The target is a conjugal transfer protein from Marinobacter, with the sequence: MCLISQEVVEDLILDRTQLISGCVVLSTDFADIAEDRLIRSALESLAKNEKLAQIGEVVFAKVRLNRITGDVMLDSDGGFDCVAKEALTRLGITWESSSAENAYRRGEKHVPARCVVRVLKGDPPSLSFKGHRLLYENWL

The starting design is a 64-residue minibinder: GIENFDFNEDDVDDLMPGFYLPEEIIELMGLKPKDSHKERKKKIKKIAKKDPKKFKKFVKIVLQ

Predicted complex (target, then binder):
Amino acid sequence: MCLISQEVVEDLILDRTQLISGCVVLSTDFADIAEDRLIRSALESLAKNEKLAQIGEVVFAKVRLNRITGDVMLDSDGGFDCVAKEALTRLGITWESSSAENAYRRGEKHVPARCVVRVLKGDPPSLSFKGHRLLYENWL
Amino acid sequence: GIENFDFNEDDVDDLMPGFYLPEEIIELMGLKPKDSHKERKKKIKKIAKKDPKKFKKFVKIVLQ
């Protein structure tokens, strides 16, 4: 079809991410640029070069440099738990806060130790970043 | 390194990459169950300005 190089696709993706309002980046955001196979390859390359983060098989996220550690971090005010929830919503998965998080927010004083959600509809993806992992309550 | 860097309110976003914090920090900083991640950051930024000794304790715990 089009003889567009992966390097050109990578540049177009990075330019487009400046226009995406959230943190989550999916291959479907770039369907107008190239075939899905090439888009996925470009996204994986950008993640290997730390221009994006790969947090799931098909889920990527915007990054910035952590000024203190020098490591890449997710470019989100809400951190991994917020980005993971954004990803679920973008993928069309119906989810809600875990029972533990709801209890904590009601003032029951049990601080939740992990990012856990309940999936009501859809197939929950594996999402993780730098030791943080999204966990699923009541999934099959 | 990091010991030569004067931490302030602008560093809070880099120090708090996620919502889930150790209980020690929640108690130290007076965070409430209803505080969102953004509200937690706002509170800690205020403490960085108004109570530098408490903020230094926070940074020490986070970076250990």
């Amino acid at each position: 079809m089009c003889l567009i190089s992966q390097e050109v696709v990578e540049d177009l993706i990075l330019d487009r991410t400046q226009l995406i309002s959230g943190c989550v980046v999916l291959s479907t955001d770039f369907a107008d640029i190239a075939e899905d196979r090439l888009i996925r390859s470009a996204l994986e390359s950008l993640a290997k070069n730390e221009k994006l983060a790969q947090i799931g098989e098909v889920v990527f996220a915007k990054v910035r440099l952590n000024r203190i550690t020098g490591d890449v971090m997710l470019d989100s005010d809400g951190g991994f738990d917020c980005v993971a929830k954004e990803a679920l919503t973008r993928l069309g998965i119906t989810w809600e806060s875990s029972s533990a998080e709801n209890a904590y927010r009601r003032g029951e004083k049990h601080v939740p130790a992990r990012c856990v959600v309940r999936v009501l509809k859809g197939d929950p993806p594996s999402l993780s970043f730098k030791g943080h992992r999204l966990l699923y309550e009541n999934w099959l | 390194g990091i010991e030569n860097f004067d931490f302030n309110e602008d560093d809070v976003d880099d120090l708090m990459p996620g919502f889930y914090l150790p209980e020690e920090i929640i108690e130290l900083m007076g965070l409430k169950p209803k505080d969102s991640h953004k509200e937690r950051k706002k509170k800690i930024k205020k403490i960085a300005k108004k109570d530098p000794k408490k903020f230094k304790k926070f940074v020490k715990i986070v970076l250990q």

The site combines three parts of the target. One runs from a strand into a loop, Arg64 to Thr69, and places two arginines near the hydrophobic Ile68 and Met73. Another leads from the acidic Asp77 through two glycines to Phe80 and Asp81. The third includes Glu101, Tyr104 and Arg105 on a helix, together with the loops bearing Val111 to Arg114 and Phe129 to His132.

Every verdict on binding comes from a prediction, and the structures too are computed rather than measured. Each mutant is made from the best design so far, the incumbent, and compared with it. Changes always refer to the binder. The first incumbent is the starting design, which cannot be placed reliably on the target.

D14E lengthens an acidic side chain in helix 1, and the predicted effect is negative. Neither design has a dependable pose, so contacts cannot explain this. Since the charge is conserved, side-chain length may matter here.

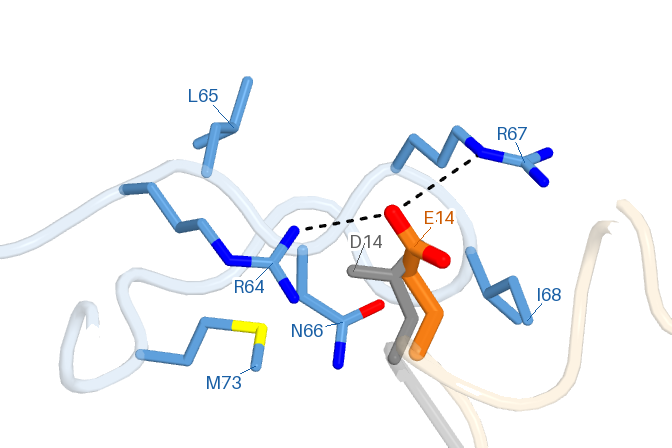
D14E is shown near target residues Arg64, Asn66 and Arg67, with the old side chain gray, the new one orange and the target's residues blue. Dashes in these pictures mark polar contacts in a single prediction; a bond that most other predictions lack is treated as absent in the text.

K41E, in helix 3, is computed to be unfavorable. The placement stays uncertain, but this single change suggests that a carboxylate suits the position less well than a positively charged amine.

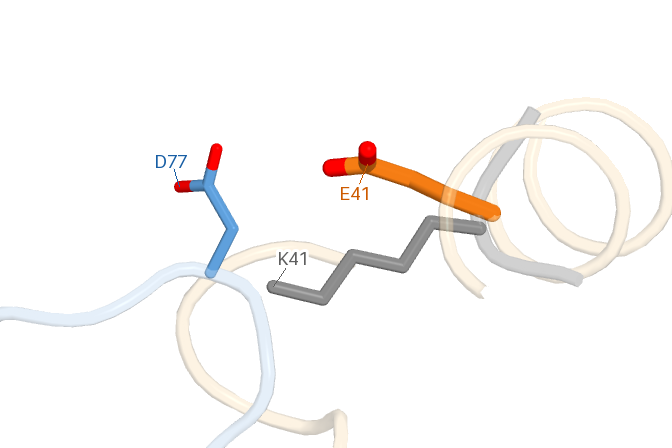
K41E is shown with the target's Asp77.

Combining D14N in helix 1 with the loop change F19Y gives a poorer predicted binder. One removes a charge while keeping the shape, and the other adds a hydroxyl to an aromatic ring. Their effects cannot be separated.

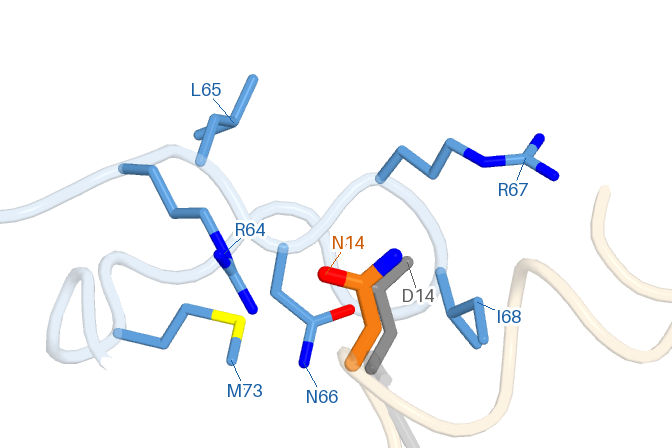
D14N is shown with target residues Arg64 to Ile68 and Met73.

The loop changes I2Y and D35Q, with H37N in helix 3, leave the prediction about level. An added phenol ring and two amides yield no settled pose, and the starting design is retained.

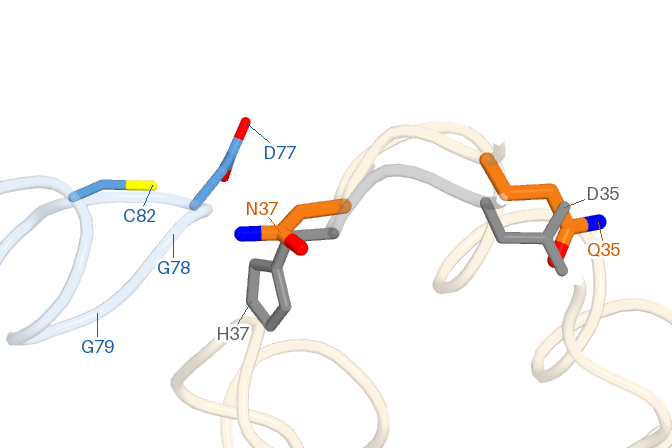
H37N and D35Q are shown with the target's Asp77, Gly78 and Gly79.

For D13L in helix 1 and K34H in a loop, the predicted effect is negative. Two charged side chains give way to a hydrocarbon and a mostly neutral ring, with no trustworthy contacts to explain the decline.

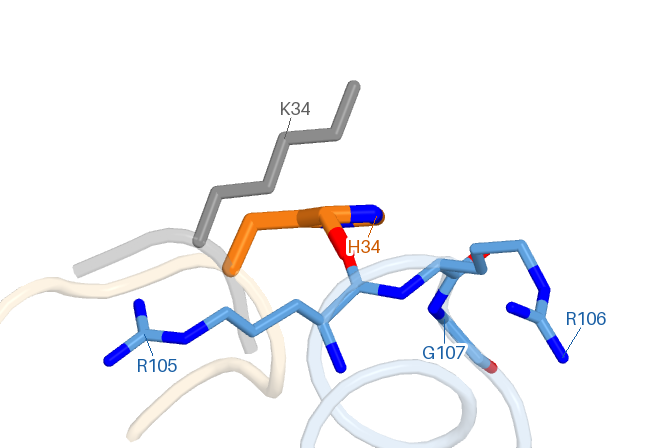
K34H is shown with the target's Arg105, Arg106 and Gly107.

K54L makes little computed difference. Replacing a charge with a hydrophobic group in helix 4 leaves the binding mode unresolved, and the change is not kept.

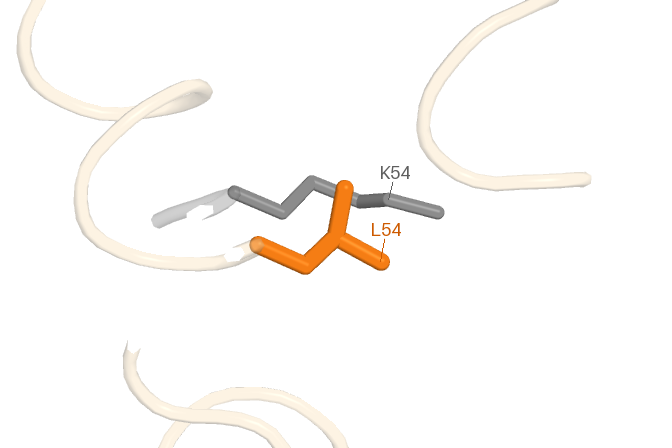
K54L is shown with no target residue near enough to draw.

The mutant carrying I2L, F19K and H37N is a poorer predicted binder. Exchanging the aromatic ring at loop position 19 for a flexible cation is the most drastic chemistry of the three, although this mutant does not isolate it.

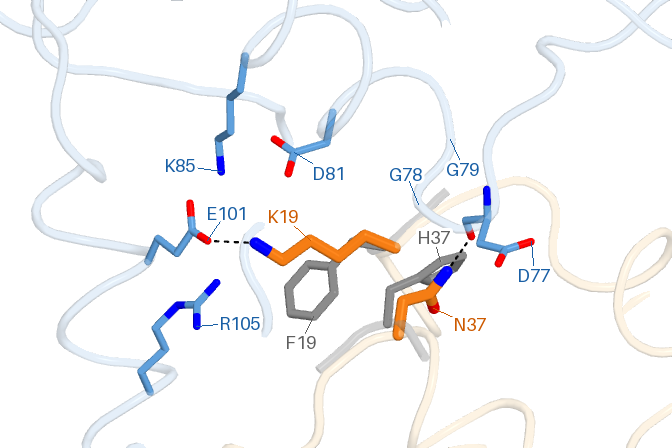
F19K and H37N are shown with target residues including Asp77, Asp81 and Glu101.

L15R, D35R and R40D are together computed to be unfavorable. They put a charge at a hydrophobic position in helix 1 and reverse charges in a loop and in helix 3. The pose is too uncertain to reveal a cause.

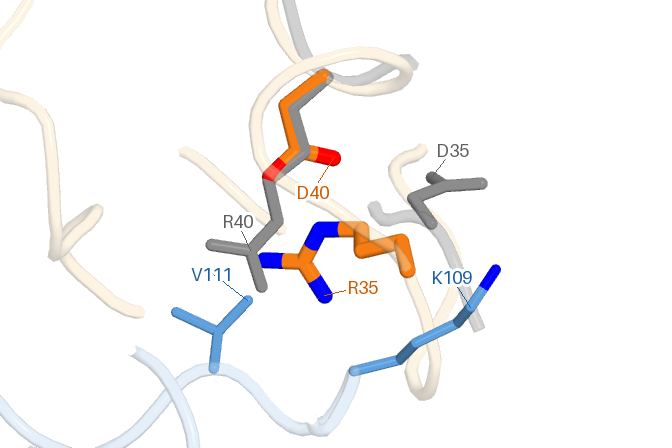
D35R and R40D are shown with the target's Lys109 and Val111, the old binder overlaid on the new pose.

F7M is predicted to be roughly neutral. A flexible thioether serves about as well as the aromatic ring in this loop, and neither gives a defined interface.

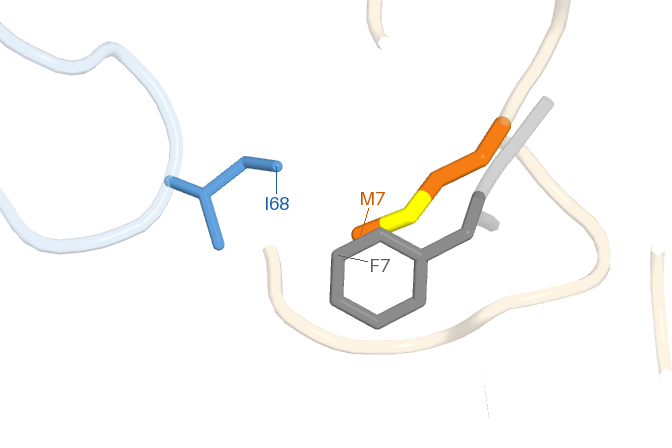
F7M is shown with the target's Ile68.

Pairing F7M with K41H also leaves the prediction essentially unchanged. Histidine thus seems better tolerated at position 41 than glutamate, perhaps because it brings no negative charge. Neither change is carried forward.

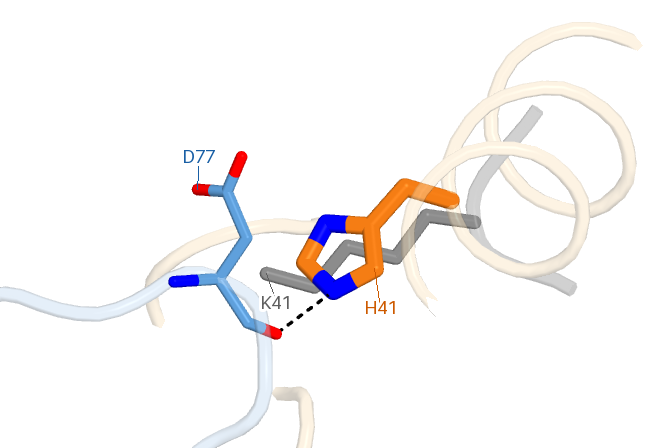
K41H is shown with the target's Asp77.

D14I with P33W has a negative predicted effect. A branched hydrocarbon replaces the helix 1 acid, and a bulky indole replaces a loop proline. Contacts remain unresolved, but every mutant so far that lacks Asp14 has fallen behind.

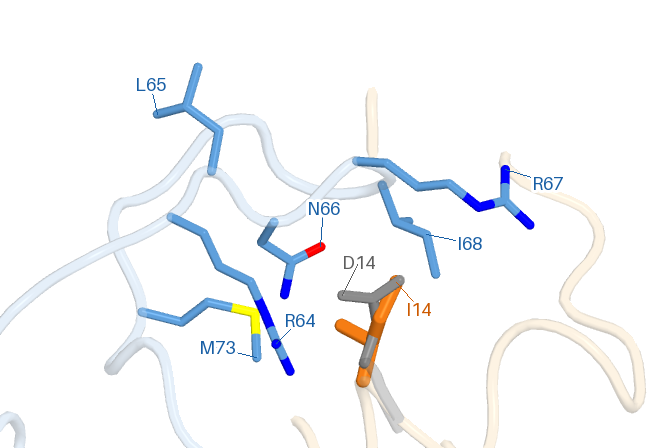
D14I is shown with target residues including Arg64, Asn66 and Arg67.

F7Y, E23Y and R40E together give a better predicted binder, which becomes the incumbent. There is now a credible pose. The binder's Tyr7 rests against the target's Ile68, Tyr23 in helix 2 lies against the target's Val111, and Glu40 in helix 3 just grazes the target's Tyr104. Aromatic rings are well suited to covering such exposed aliphatic groups, which may account for the gain, but no single change can claim it.

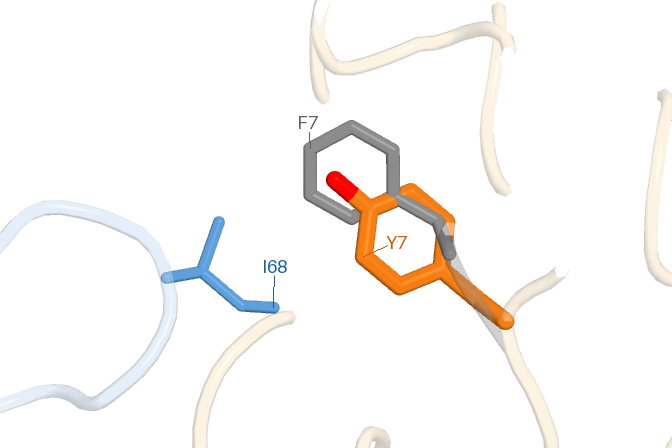
F7Y is shown with the target's Ile68.

Y7Q with D11E is computed to be unfavorable. In the incumbent, Tyr7 covers the target's Ile68 and Asp11 in helix 1 forms a salt bridge with the target's Arg67. The mutant no longer docks reliably. Glutamine offers less hydrophobic surface, and the longer glutamate may misplace the charge, so either could be responsible.

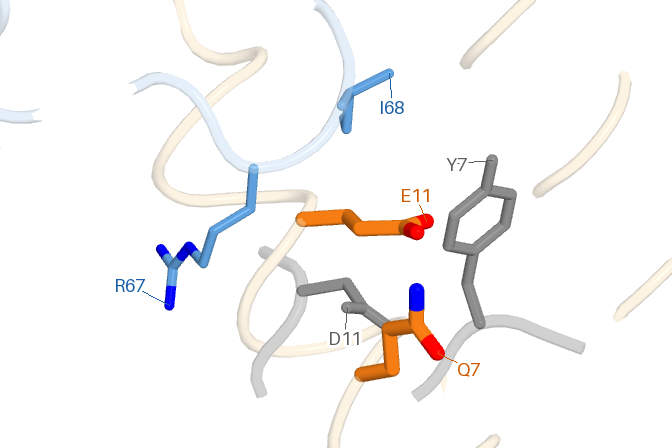
D11E and Y7Q are shown with the target's Arg67 and Ile68.

D14A with S36W gives a far poorer predicted binder. The incumbent's Asp14 forms salt bridges with the target's Arg64 and Arg67, makes hydrogen bonds involving backbone atoms with Asn66 and Arg67, and nestles against the stretch from Asn66 to Ile68. The binder's Ser36, in a loop, has no consistent partner. The mutant loses the defined pose. Removal of the carboxylate is a likely cause, and the earlier D14E result suggests that its reach matters too, though the bulk of tryptophan may contribute.

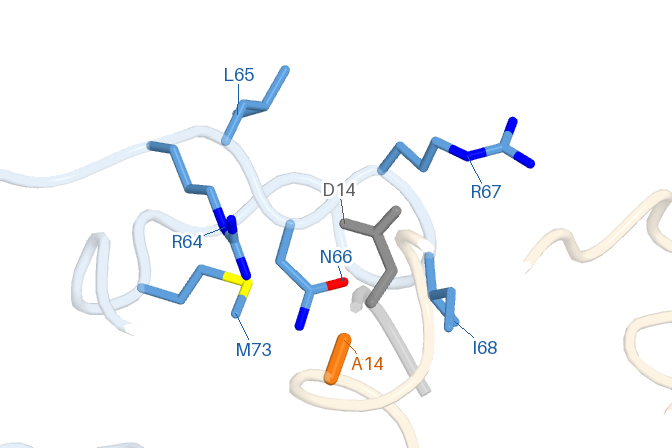
D14A is shown with target residues Arg64 to Ile68 and Met73.

For D10L, Y20L and I26M, the predicted effect is strongly negative. Beforehand, Asp10 in helix 1 uses its backbone to hydrogen-bond to the target's Arg67. The loop residue Tyr20 hydrogen-bonds to the target's Glu101 and leans on Pro112, while Ile26 in helix 2 only brushes the target's Tyr104 and Val111. Afterward no reliable placement remains, and the loss cannot be assigned to one position.

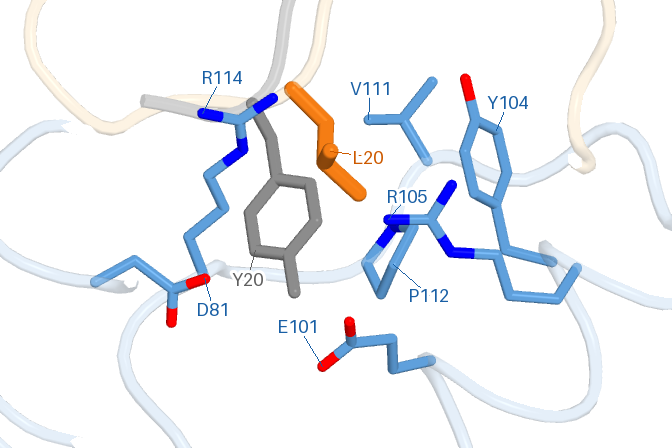
Y20L is shown with target residues including Glu101, Pro112 and Arg114.

Y20Q alone is computed to be highly favorable, and this mutant becomes the incumbent. Gln20 gives up the tyrosine's contacts with the target's Glu101 and Pro112 and lies along Arg114. The whole pose shifts. The binder's Pro17 now meets the target's Met73, Gly18 forms a backbone-to-backbone hydrogen bond with the target's Phe80, and Phe19 packs against the target's Phe129. Meanwhile the binder's Lys41 loses its hydrogen bond to the backbone of the target's Asp77.

The slimmer polar side chain plausibly lets the entire loop settle onto the target. A residue can make respectable contacts of its own and yet keep its neighbors from making theirs.

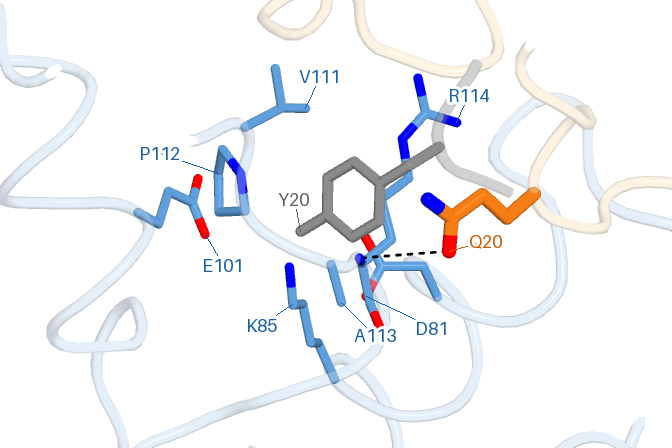
Y20Q is shown with target residues including Glu101, Pro112 and Arg114.

The adjacent loop changes K34S and D35L have a positive predicted effect, and both are kept. Previously Lys34 lay against the target's Tyr104, and the backbone of Asp35 hydrogen-bonded to the target's Arg114. Now Ser34 only skims Arg114, while Leu35 covers the target's Tyr104 and Arg105. The binder's Ser36 takes over the backbone bond to Arg114, Pro33 trades its packing on Tyr104 for a backbone hydrogen bond to it, and Gln20 gains a bond to the backbone of the target's Pro112. Leucine should suit an aromatic ring and the aliphatic stem of an arginine, but the credit belongs to the pair.

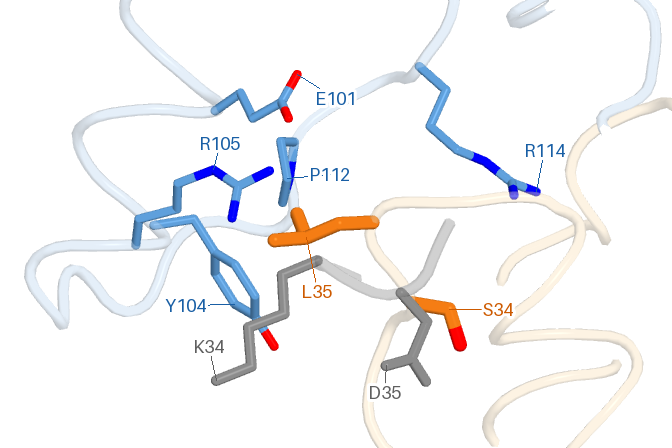
D35L and K34S are shown with target residues including Tyr104, Arg105 and Arg114, the old binder overlaid on the new pose.

I2V, S36Y and K41L together make a much poorer predicted binder. In the incumbent, Ile2 touches the target's Ile68, the Ser36 backbone bonds to the target's Arg114, and Lys41 holds the target's Asp77 through a salt bridge and a restored hydrogen bond to its backbone. The mutant has no dependable pose. Leucine cannot replace the lysine's polar interactions, valine has less reach and tyrosine may crowd the loop, so all three are suspects.

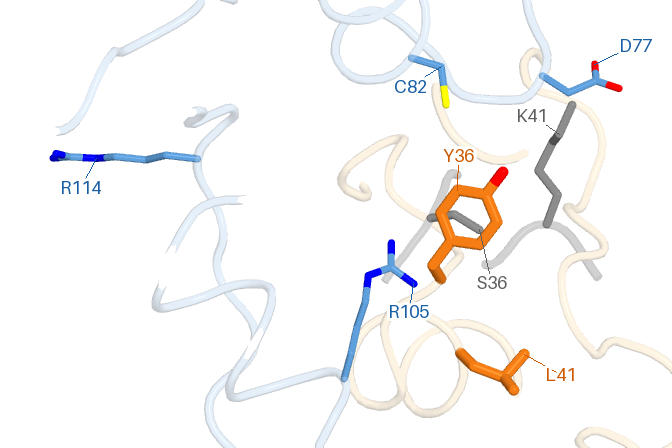
S36Y and K41L are shown with target residues including Asp77, Arg105 and Arg114.

The best design overall carries F7Y, Y20Q, E23Y, K34S, D35L and R40E. It is a far better predicted binder than the start, with a confidently modelled interface.

Its sequence is: GIENFDYNEDDVDDLMPGFQLPYEIIELMGLKPSLSHKEEKKKIKKIAKKDPKKFKKFVKIVLQ

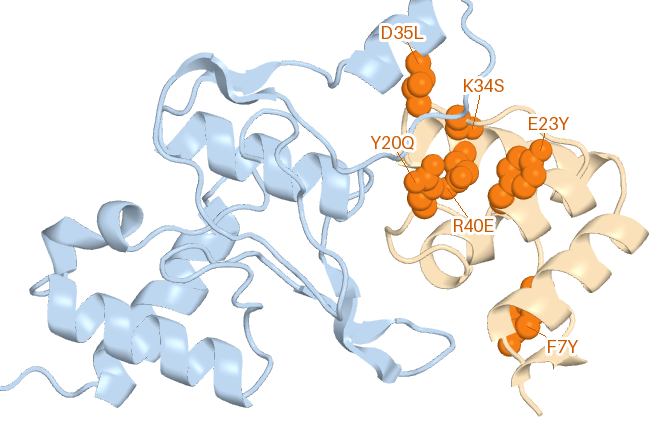
The final complex is shown with the target pale blue, the binder pale orange and the side chains that differ from the start as orange spheres.

The predictions favor a binder that matches this target's charges patch by patch. The target's Arg64 and Arg67 call for acids on helix 1, at position 11 and especially at 14, where the short aspartate is preferred. The target's Arg114 pairs with Glu40 in the final model, and its Asp77 pairs with Lys41. Hydrophobic side chains at binder positions 2, 7, 15 and 63 gather around the target's Ile68.

Two binder loops supply much of the rest. In one, Pro17 and Gly18 fit closely to the target, an aromatic ring at 19 meets the target's Phe80, Phe129, Lys130 and His132, and glutamine at 20 bonds to the target backbone at Pro112 and Arg114. In the other, a small residue at 34 beside a hydrophobic one at 35 suits the surface around the target's Tyr104 and Arg105. Single changes argue against glutamate at 14 or 41 and tyrosine at 20. Combined changes argue, less decisively, against removing the acid at 14, the ring at 19 or the hydrophobic surface at 7, and against placing a bulky aromatic at 36.